Target, transcription elongation factor GreA from the PVC group: MEKVYMSKDGYQRLTNELDEMKNVKRADIQEAIATARAFGDLKENAEYHAAREAQGLLEAKIRQLEDKLARTEIVDSSNIPTDAIHFGAKVEVKDLDTGDIENYELVGAGDDDPMNDKILVSSPFAQALLEHKVNDEVEVNAPAGVLRFKILKIEY

Starting binder, an 87-residue minibinder: GRLEEIEREVERIRRILEEIARRYGDEFRKDIELLRVLLAAYEEARRNGASEEEIEEIYRKIIRAQRRLYIDALEFPDFKEFFRELQ

Predicted starting complex, target first:
Amino acid sequence: MEKVYMSKDGYQRLTNELDEMKNVKRADIQEAIATARAFGDLKENAEYHAAREAQGLLEAKIRQLEDKLARTEIVDSSNIPTDAIHFGAKVEVKDLDTGDIENYELVGAGDDDPMNDKILVSSPFAQALLEHKVNDEVEVNAPAGVLRFKILKIEY
Amino acid sequence: GRLEEIEREVERIRRILEEIARRYGDEFRKDIELLRVLLAAYEEARRNGASEEEIEEIYRKIIRAQRRLYIDALEFPDFKEFFRELQ
Repeated sequence: MEKVYMSKDGYQRLTNELDEMKNVKRADIQEAIATARAFGDLKENAEYHAAREAQGLLEAKIRQLEDKLARTEIVDSSNIPTDAIHFGAKVEVKDLDTGDIENYELVGAGDDDPMNDKILVSSPFAQALLEHKVNDEVEVNAPAGVLRFKILKIEY
Repeated sequence: GRLEEIEREVERIRRILEEIARRYGDEFRKDIELLRVLLAAYEEARRNGASEEEIEEIYRKIIRAQRRLYIDALEFPDFKEFFRELQ
């Protein structure tokens, strides 16, 4: 089962979301079911059947989030050495084959945004960069062969 | 010339992307979306008569995005053979 890496703030946000689902939304749906039952024949009660369907969907979402949180490793970057690439780094690299300069930010689950070059730290591309220092040359496997990058800059 | 070469490569990238989306769509949803946006921007720029320099810039972004997608897709054991068959 794949581990999920997340900031402390990200973990807290998802924990709060889970609590809302368990303590507020679950109760609201239980009330809706009880109200629908008051109207008689449950077989023909559209409100009852809709509420039961919503209950099933909510319970599935709760299980999914609980599983994600159980697999989460919180990354504390306050004491990470800043001379090498780790979680949270903003990295500038040079593609040694094209000469192009590329910038990336290594982020945790939920914060990835490829359009803004925020890449998951767990991704193969990001993993190839981890622990390297400025001026290191890094080889990355691609289907057509090996790509080469040089680390130009690391910021936190 | 150069614009004709770019057009051929963009069409190849589009074909491969659609095959990747069919087989790996859920795994790479955000990366696939990025490439679709970039490919649409390329088509709009070509329709509007953008300069070769503008076309080259969009193309460079397309190449970077597809390269990253392919690197990450190697995490799936069958991807290398799948990709070879698309060539």

The target site includes a hydrophobic patch formed by Y104, I119, F125, V140, A142 and L147. Around it lie the acidic D95 and E102, the prolines P124 and P143, and a loop bearing D112, P114, M115 and D117. The binder lays helix 3 across the patch, while helix 2 meets the loop and helix 4 reaches target P143.

All structures and binding effects described here come from computation, and none is an experimental measurement. Each design makes substitutions in the parent, the best binder so far, and is compared with it.

## Design 1

What follows from R to L at position 67 and E to W at position 75, both in helix 3?

Prediction: Binding is far less likely, by the model. In the parent, R67 forms a salt bridge with target D95, and E75 rests against target P124. Both charged side chains become hydrophobic, but the variant cannot be placed reliably, so its contacts offer no explanation. The starting binder remains the parent.

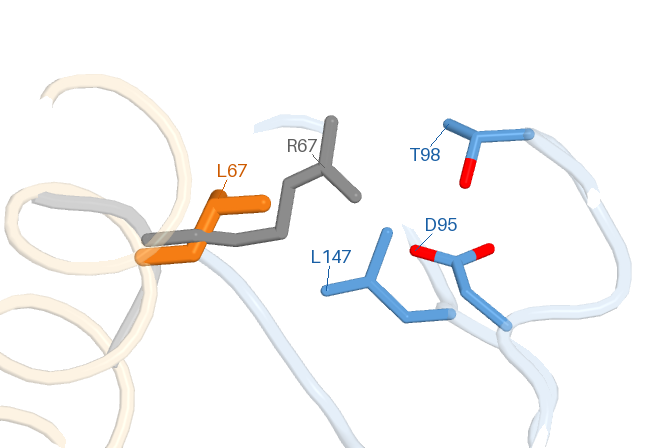
R to L at position 67, overlaid on the parent's pose, with the old side chain gray, the new one orange and target D95, T98 and L147 blue. These views use one predicted model apiece and draw its polar contacts as dashes; only those that persist from model to model count as bonds in the text.

## Design 2

How does the binder fare with K to A at position 30 and L to Q at position 74?

Prediction: The pair is predicted to be harmful and is dropped. Binder Q74 gains a hydrogen bond to the backbone of target N141. In helix 2, however, A30 gives up lysine's salt bridge and backbone hydrogen bond with target D112, which may outweigh that gain.

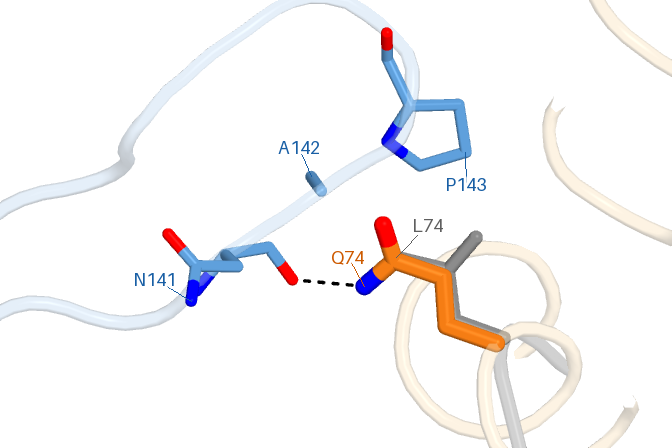
L to Q at position 74, beside target N141, A142 and P143.

## Design 3

What about K to E at position 30 with R to K at position 67?

Prediction: Predicted binding is reduced, and the parent stays. Binder K67 keeps the salt bridge to target D95 and adds one to E102. Binder E30 puts a negative charge near target D112, so repulsion is a plausible cost.

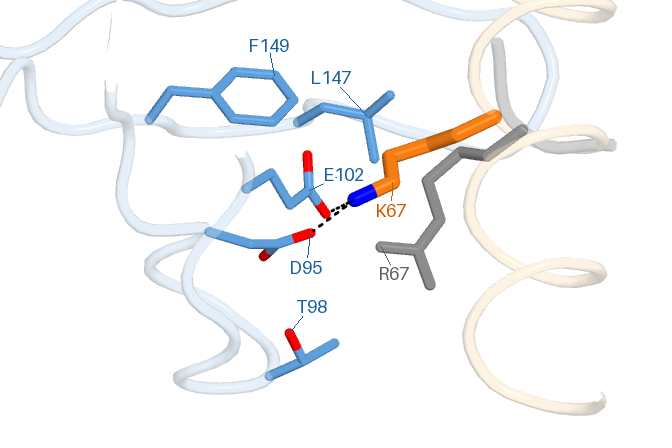
R to K at position 67, among target D95, E102, L147 and F149.

## Design 4

What is the effect of R to L at position 68 and F to L at position 79?

Prediction: Predicted binding is essentially unchanged, and neither substitution is kept. Binder L68 still touches target Y104 and F125 but lacks arginine's salt bridge to D117 and hydrogen bond to the P114 backbone. In helix 4, L79 lets go of target P143, whose backbone now bonds to binder Q87. Hydrophobic contact may be enough at position 68.

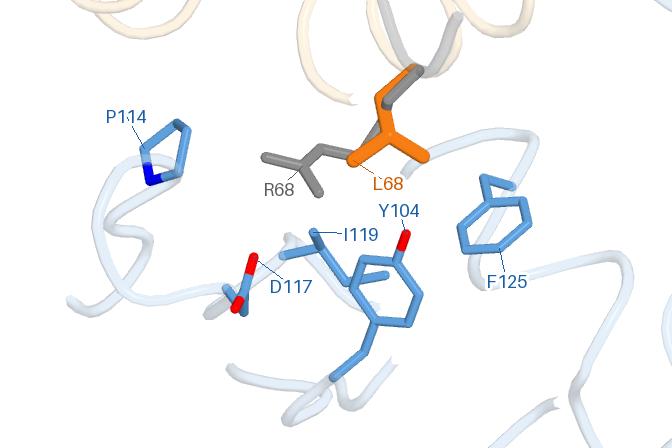
R to L at position 68, with target Y104, P114, D117, I119 and F125.

## Design 5

How does R to Y at position 64 combine with F to L at position 79?

Prediction: The combination is predicted to be very harmful and is discarded. The parent's R64 pairs with target D117 and lies against E102, whereas the variant has no dependable placement. Since L79 is tolerated in design 4, suspicion falls on the loss of a positive charge between these acids, though that change is not tested alone.

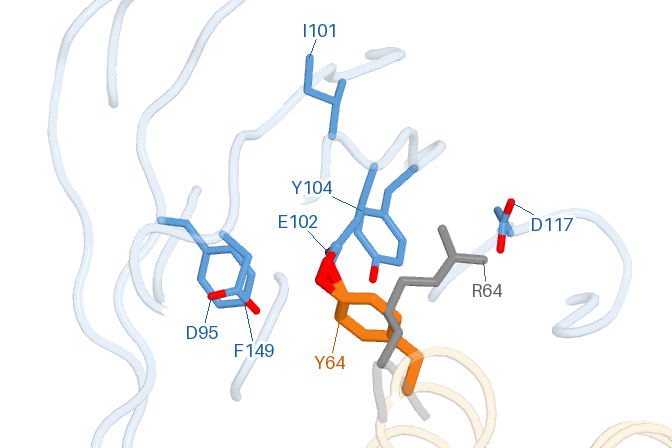
R to Y at position 64, near target E102, Y104 and D117.

## Design 6

What happens with L to Y at position 34 and Y to E at position 70?

Prediction: Predicted binding is improved, and both substitutions pass into a new parent. Binder Y34, in helix 2, meets target P114 and M115 as leucine does, and E70, in helix 3, keeps the contact with target P143. Aromatic rings often sit well against proline, but with the same partners before and after, the contacts do not explain the gain.

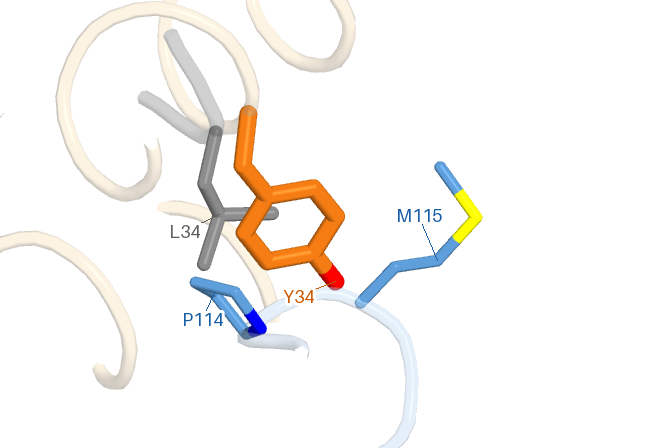
L to Y at position 34, beside target P114 and M115.

## Design 7

What comes of E to D at position 43 and L to M at position 74?

Prediction: The pair is predicted to be harmless, with no gain to displace the parent. Binder position 43, in helix 2, has no lasting target contact with either acid. Binder M74 loses target N141 but still covers A142 and P143, as expected of a similarly hydrophobic side chain.

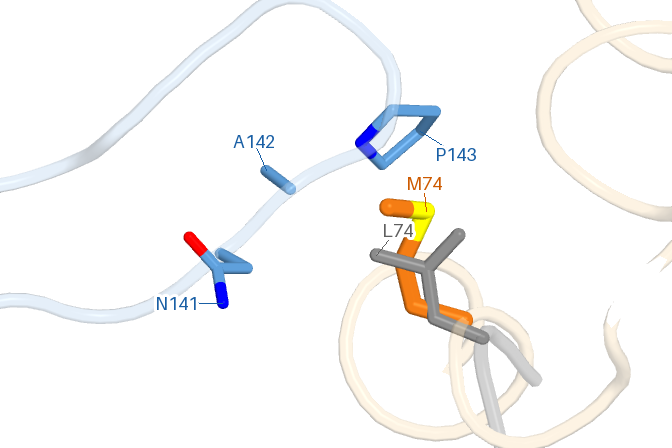
L to M at position 74, with target N141, A142 and P143.

## Design 8

How does the model respond to Y to L at position 34 and R to P at position 68?

Prediction: Predicted binding is greatly reduced, so the parent stands. Binder L34, the starting residue, still meets target P114 and M115. Binder P68 touches target Y104 and F125 but loses P114, D117 and I119. Leucine loses these too in design 4, so proline's tendency to disrupt a helix is a likelier cause, perhaps compounded by the reversal at position 34.

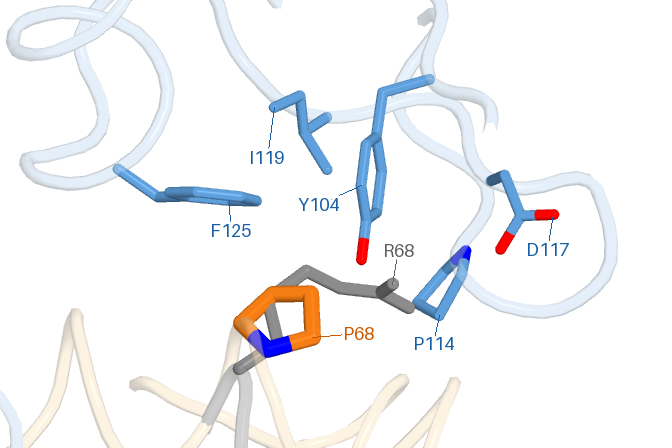
R to P at position 68, among target Y104, P114, D117, I119 and F125.

## Design 9

What results from R to Q at position 67 with L to M at position 74?

Prediction: By the model, binding is about as likely as before, and the parent is retained. Binder Q67 keeps target L147 but gives up the salt bridges to D95 and E102 and the hydrogen bond to Y104. Binder M74 behaves as in design 7. Those salt bridges appear dispensable, at least with a polar replacement.

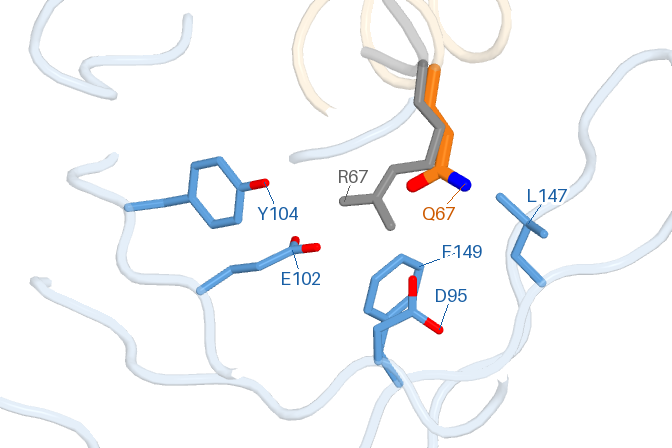
R to Q at position 67, with target D95, E102, Y104, L147 and F149.

## Design 10

What about Y to V at position 34 and R to L at position 67?

Prediction: This design is much less likely to bind, by the model, and is set aside. The binder shifts: V34 loses target P114 and M115, while L67 leaves the acids to lie against target A142, A144, G145 and L147. A shorter side chain at 34 and a nonpolar one at 67 may together unsettle the original placement.

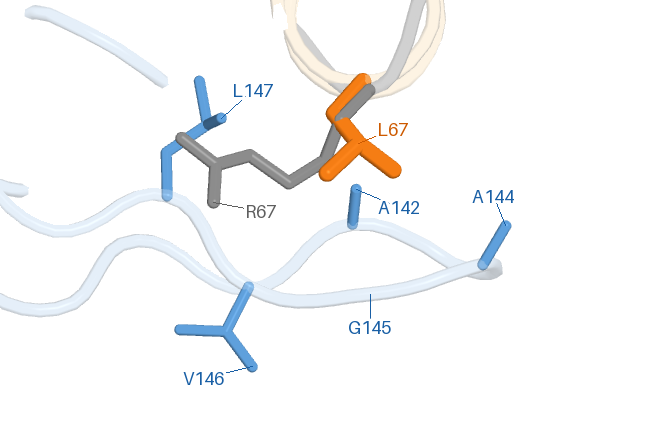
R to L at position 67, with the parent overlaid on the new pose, near target A142, A144, G145 and L147.

## Design 11

How does the binder fare with D to I at position 72 and F to E at position 79?

Prediction: Predicted binding is sharply reduced, and neither is kept. In the parent, D72 of helix 3 hydrogen-bonds to the backbone of target F125, and F79 leans on target P143. The variant's placement is uncertain, but an isoleucine side chain cannot make that bond, and glutamate is a poor stand-in for an aromatic ring.

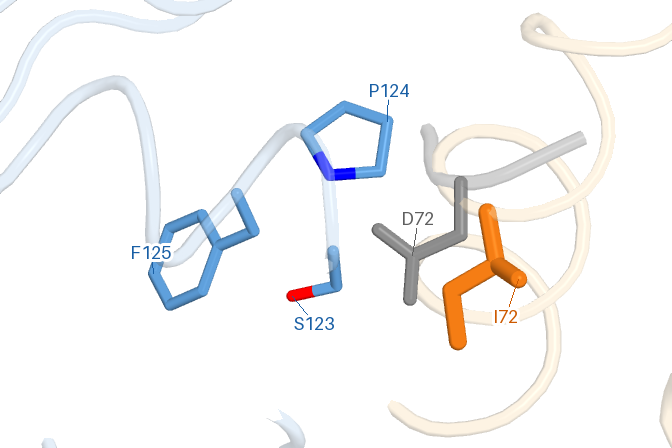
D to I at position 72, beside target S123, P124 and F125.

## Design 12

What follows from R to E at position 67 and D to W at position 72?

Prediction: Together they are predicted to be very harmful, leaving the parent in place. Binder E67 keeps target L147 but cannot form salt bridges with D95 and E102. Binder W72 spreads over target L120, S123 and P124 without the hydrogen bond to F125. The added packing apparently cannot offset the reversed charge, the missing bond, or both.

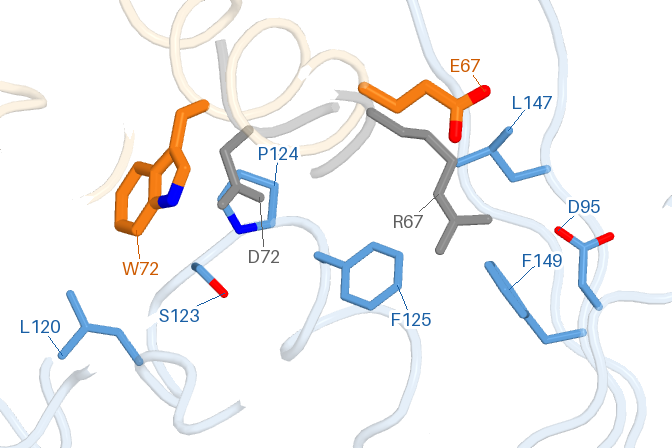
R to E at position 67 and D to W at position 72, with target D95, L120, S123, P124, F125 and L147.

## Design 13

What is the effect of Y to V at position 34 with I to W at position 71?

Prediction: The model makes binding far less likely, and the pair is dropped. The parent's I71, in helix 3, nestles among target F125, V140 and A142. Tryptophan may be too bulky there, and V34 may fall short of the target loop, but no reliable pose is available to check either idea.

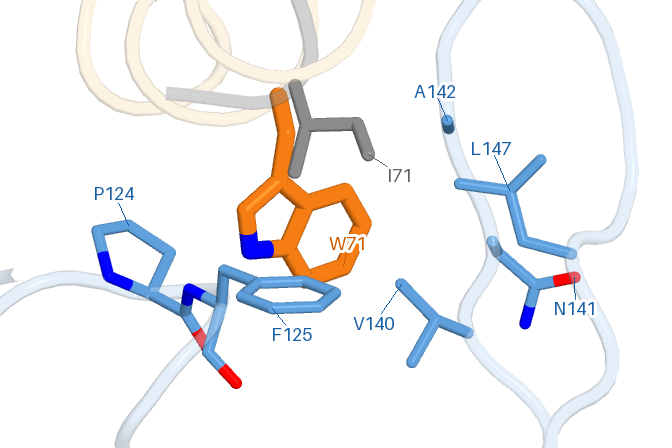
I to W at position 71, among target F125, V140, A142 and L147.

## Design 14

What happens with L to M at position 74 and K to M at position 80?

Prediction: Predicted binding is about the same, so the parent carries on. Binder M74 again covers target A142 and P143. In helix 4, M80 reaches target P143, which lysine does not steadily touch, yet the extra contact brings no evident benefit.

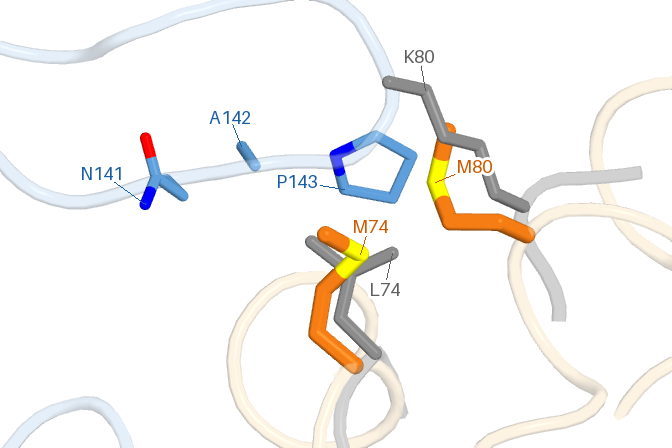
L to M at position 74 and K to M at position 80, beside target N141, A142 and P143.

## Design 15

How does K to N at position 30 combine with E to L at position 70?

Prediction: The design is less likely to bind, by the model, and is not kept. Binder N30 hydrogen-bonds to target D112 but cannot form a salt bridge. Binder L70 stays on target P143, while F79 slips off it. The cost could come from losing lysine's charge and reach, or from the altered packing around that proline.

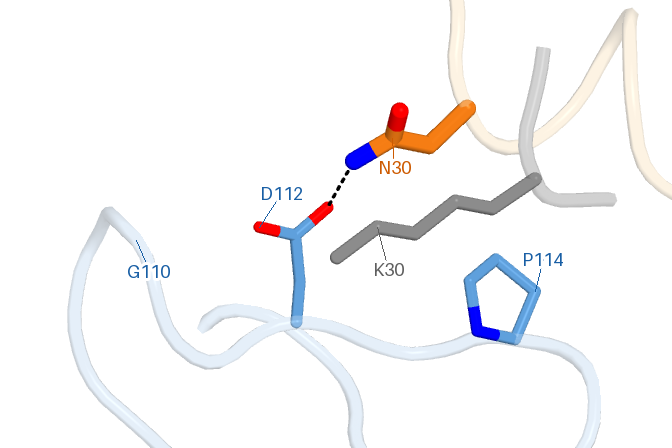
K to N at position 30, near target G110, D112 and P114.

## Design 16

What comes of D to N at position 31 and D to I at position 72?

Prediction: Predicted binding is greatly reduced, and the parent stays. Binder position 31, in helix 2, only grazes target P114 either way. Binder I72 loses the hydrogen bond to the target F125 backbone and most of its contact with P124. Alongside designs 11 and 12, this suggests that D72 is a polar anchor.

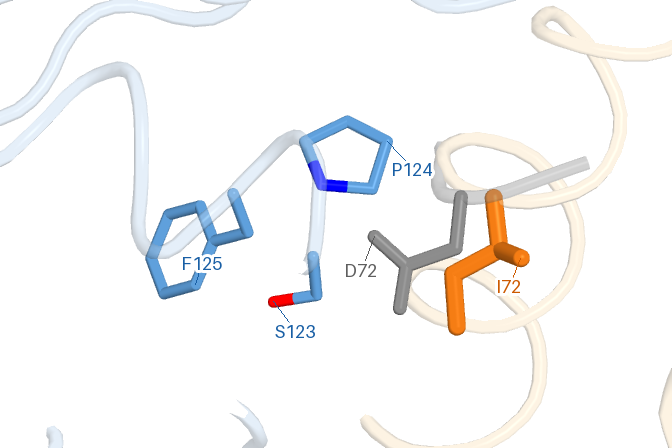
D to I at position 72, with target S123, P124 and F125.

## Design 17

What results from K to E at position 30 and I to F at position 71?

Prediction: These substitutions are predicted to be strongly harmful and are discarded. Binder E30 leaves target D112 for a salt bridge with target K68. Binder F71 adds contacts with target P124 and N141, but its neighbours R67 and R68 lose their hydrogen bonds to the target. The larger ring may disturb how helix 3 sits.

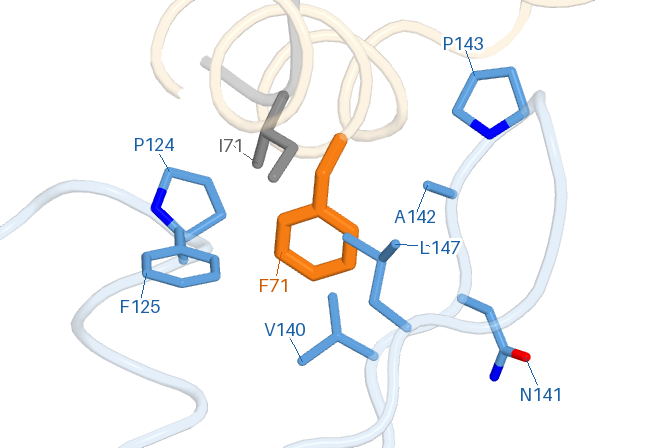
I to F at position 71, among target P124, F125, V140, N141 and A142.

## Design 18

What about R to I at position 68 with I to V at position 71?

Prediction: Predicted binding is improved, and both are kept. Binder I68 sheds arginine's polar bonds but holds target Y104, F125 and I119, the last of which leucine and proline miss. The smaller V71 retains target F125, V140 and A142. Meanwhile, binder Y34 gains target D113 and I119, and binder K30 trades target D112 for L120. Compact branched side chains may fit the patch more closely, though neither substitution can be credited alone.

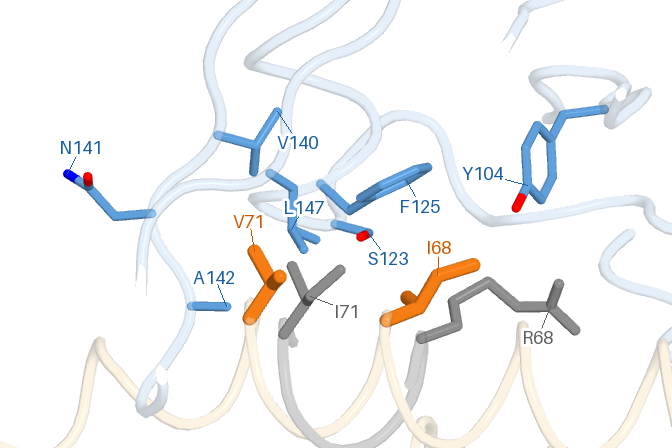
R to I at position 68 and I to V at position 71, with target Y104, F125, V140 and A142.

## What the target wants

Design 18 is the best overall, carrying Y34 and E70 from design 6 along with I68 and V71. Its interface is modelled with confidence, and its predicted binding is greatly improved over the start.

Final binder: GRLEEIEREVERIRRILEEIARRYGDEFRKDIEYLRVLLAAYEEARRNGASEEEIEEIYRKIIRAQRILEVDALEFPDFKEFFRELQ

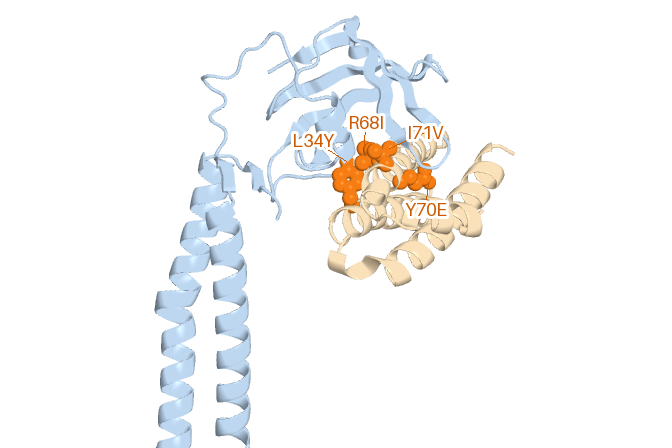
The whole final complex, with the target pale blue, the binder pale orange and the side chains that differ from the start as orange spheres.

Because the substitutions come in pairs, preferences at single positions are inferences. The predictions favor a binder whose helix 3 sets compact hydrophobic side chains on the central patch: I68 against target Y104, I119 and F125, and V71 against target F125, V140 and A142. Beside them, they favor keeping binder D72 to accept a hydrogen bond from the target F125 backbone.

At the acidic rim, the predictions favor binder R64 near target D117 and a positive or neutral polar side chain at position 67. In helix 2, they favor Y34 along the target loop and lysine at position 30, although the best design manages without that lysine's salt bridge. Binder E70, L74, F79 and F83 surround target P143, where methionine at 74 or 80 is tolerated without predicted gain.

The choices to avoid are those that accompany large predicted losses: proline at binder position 68, a large aromatic at 71, a hydrophobic residue at 72, leucine or glutamate at 67, tyrosine at 64, valine at 34 and glutamate at 30.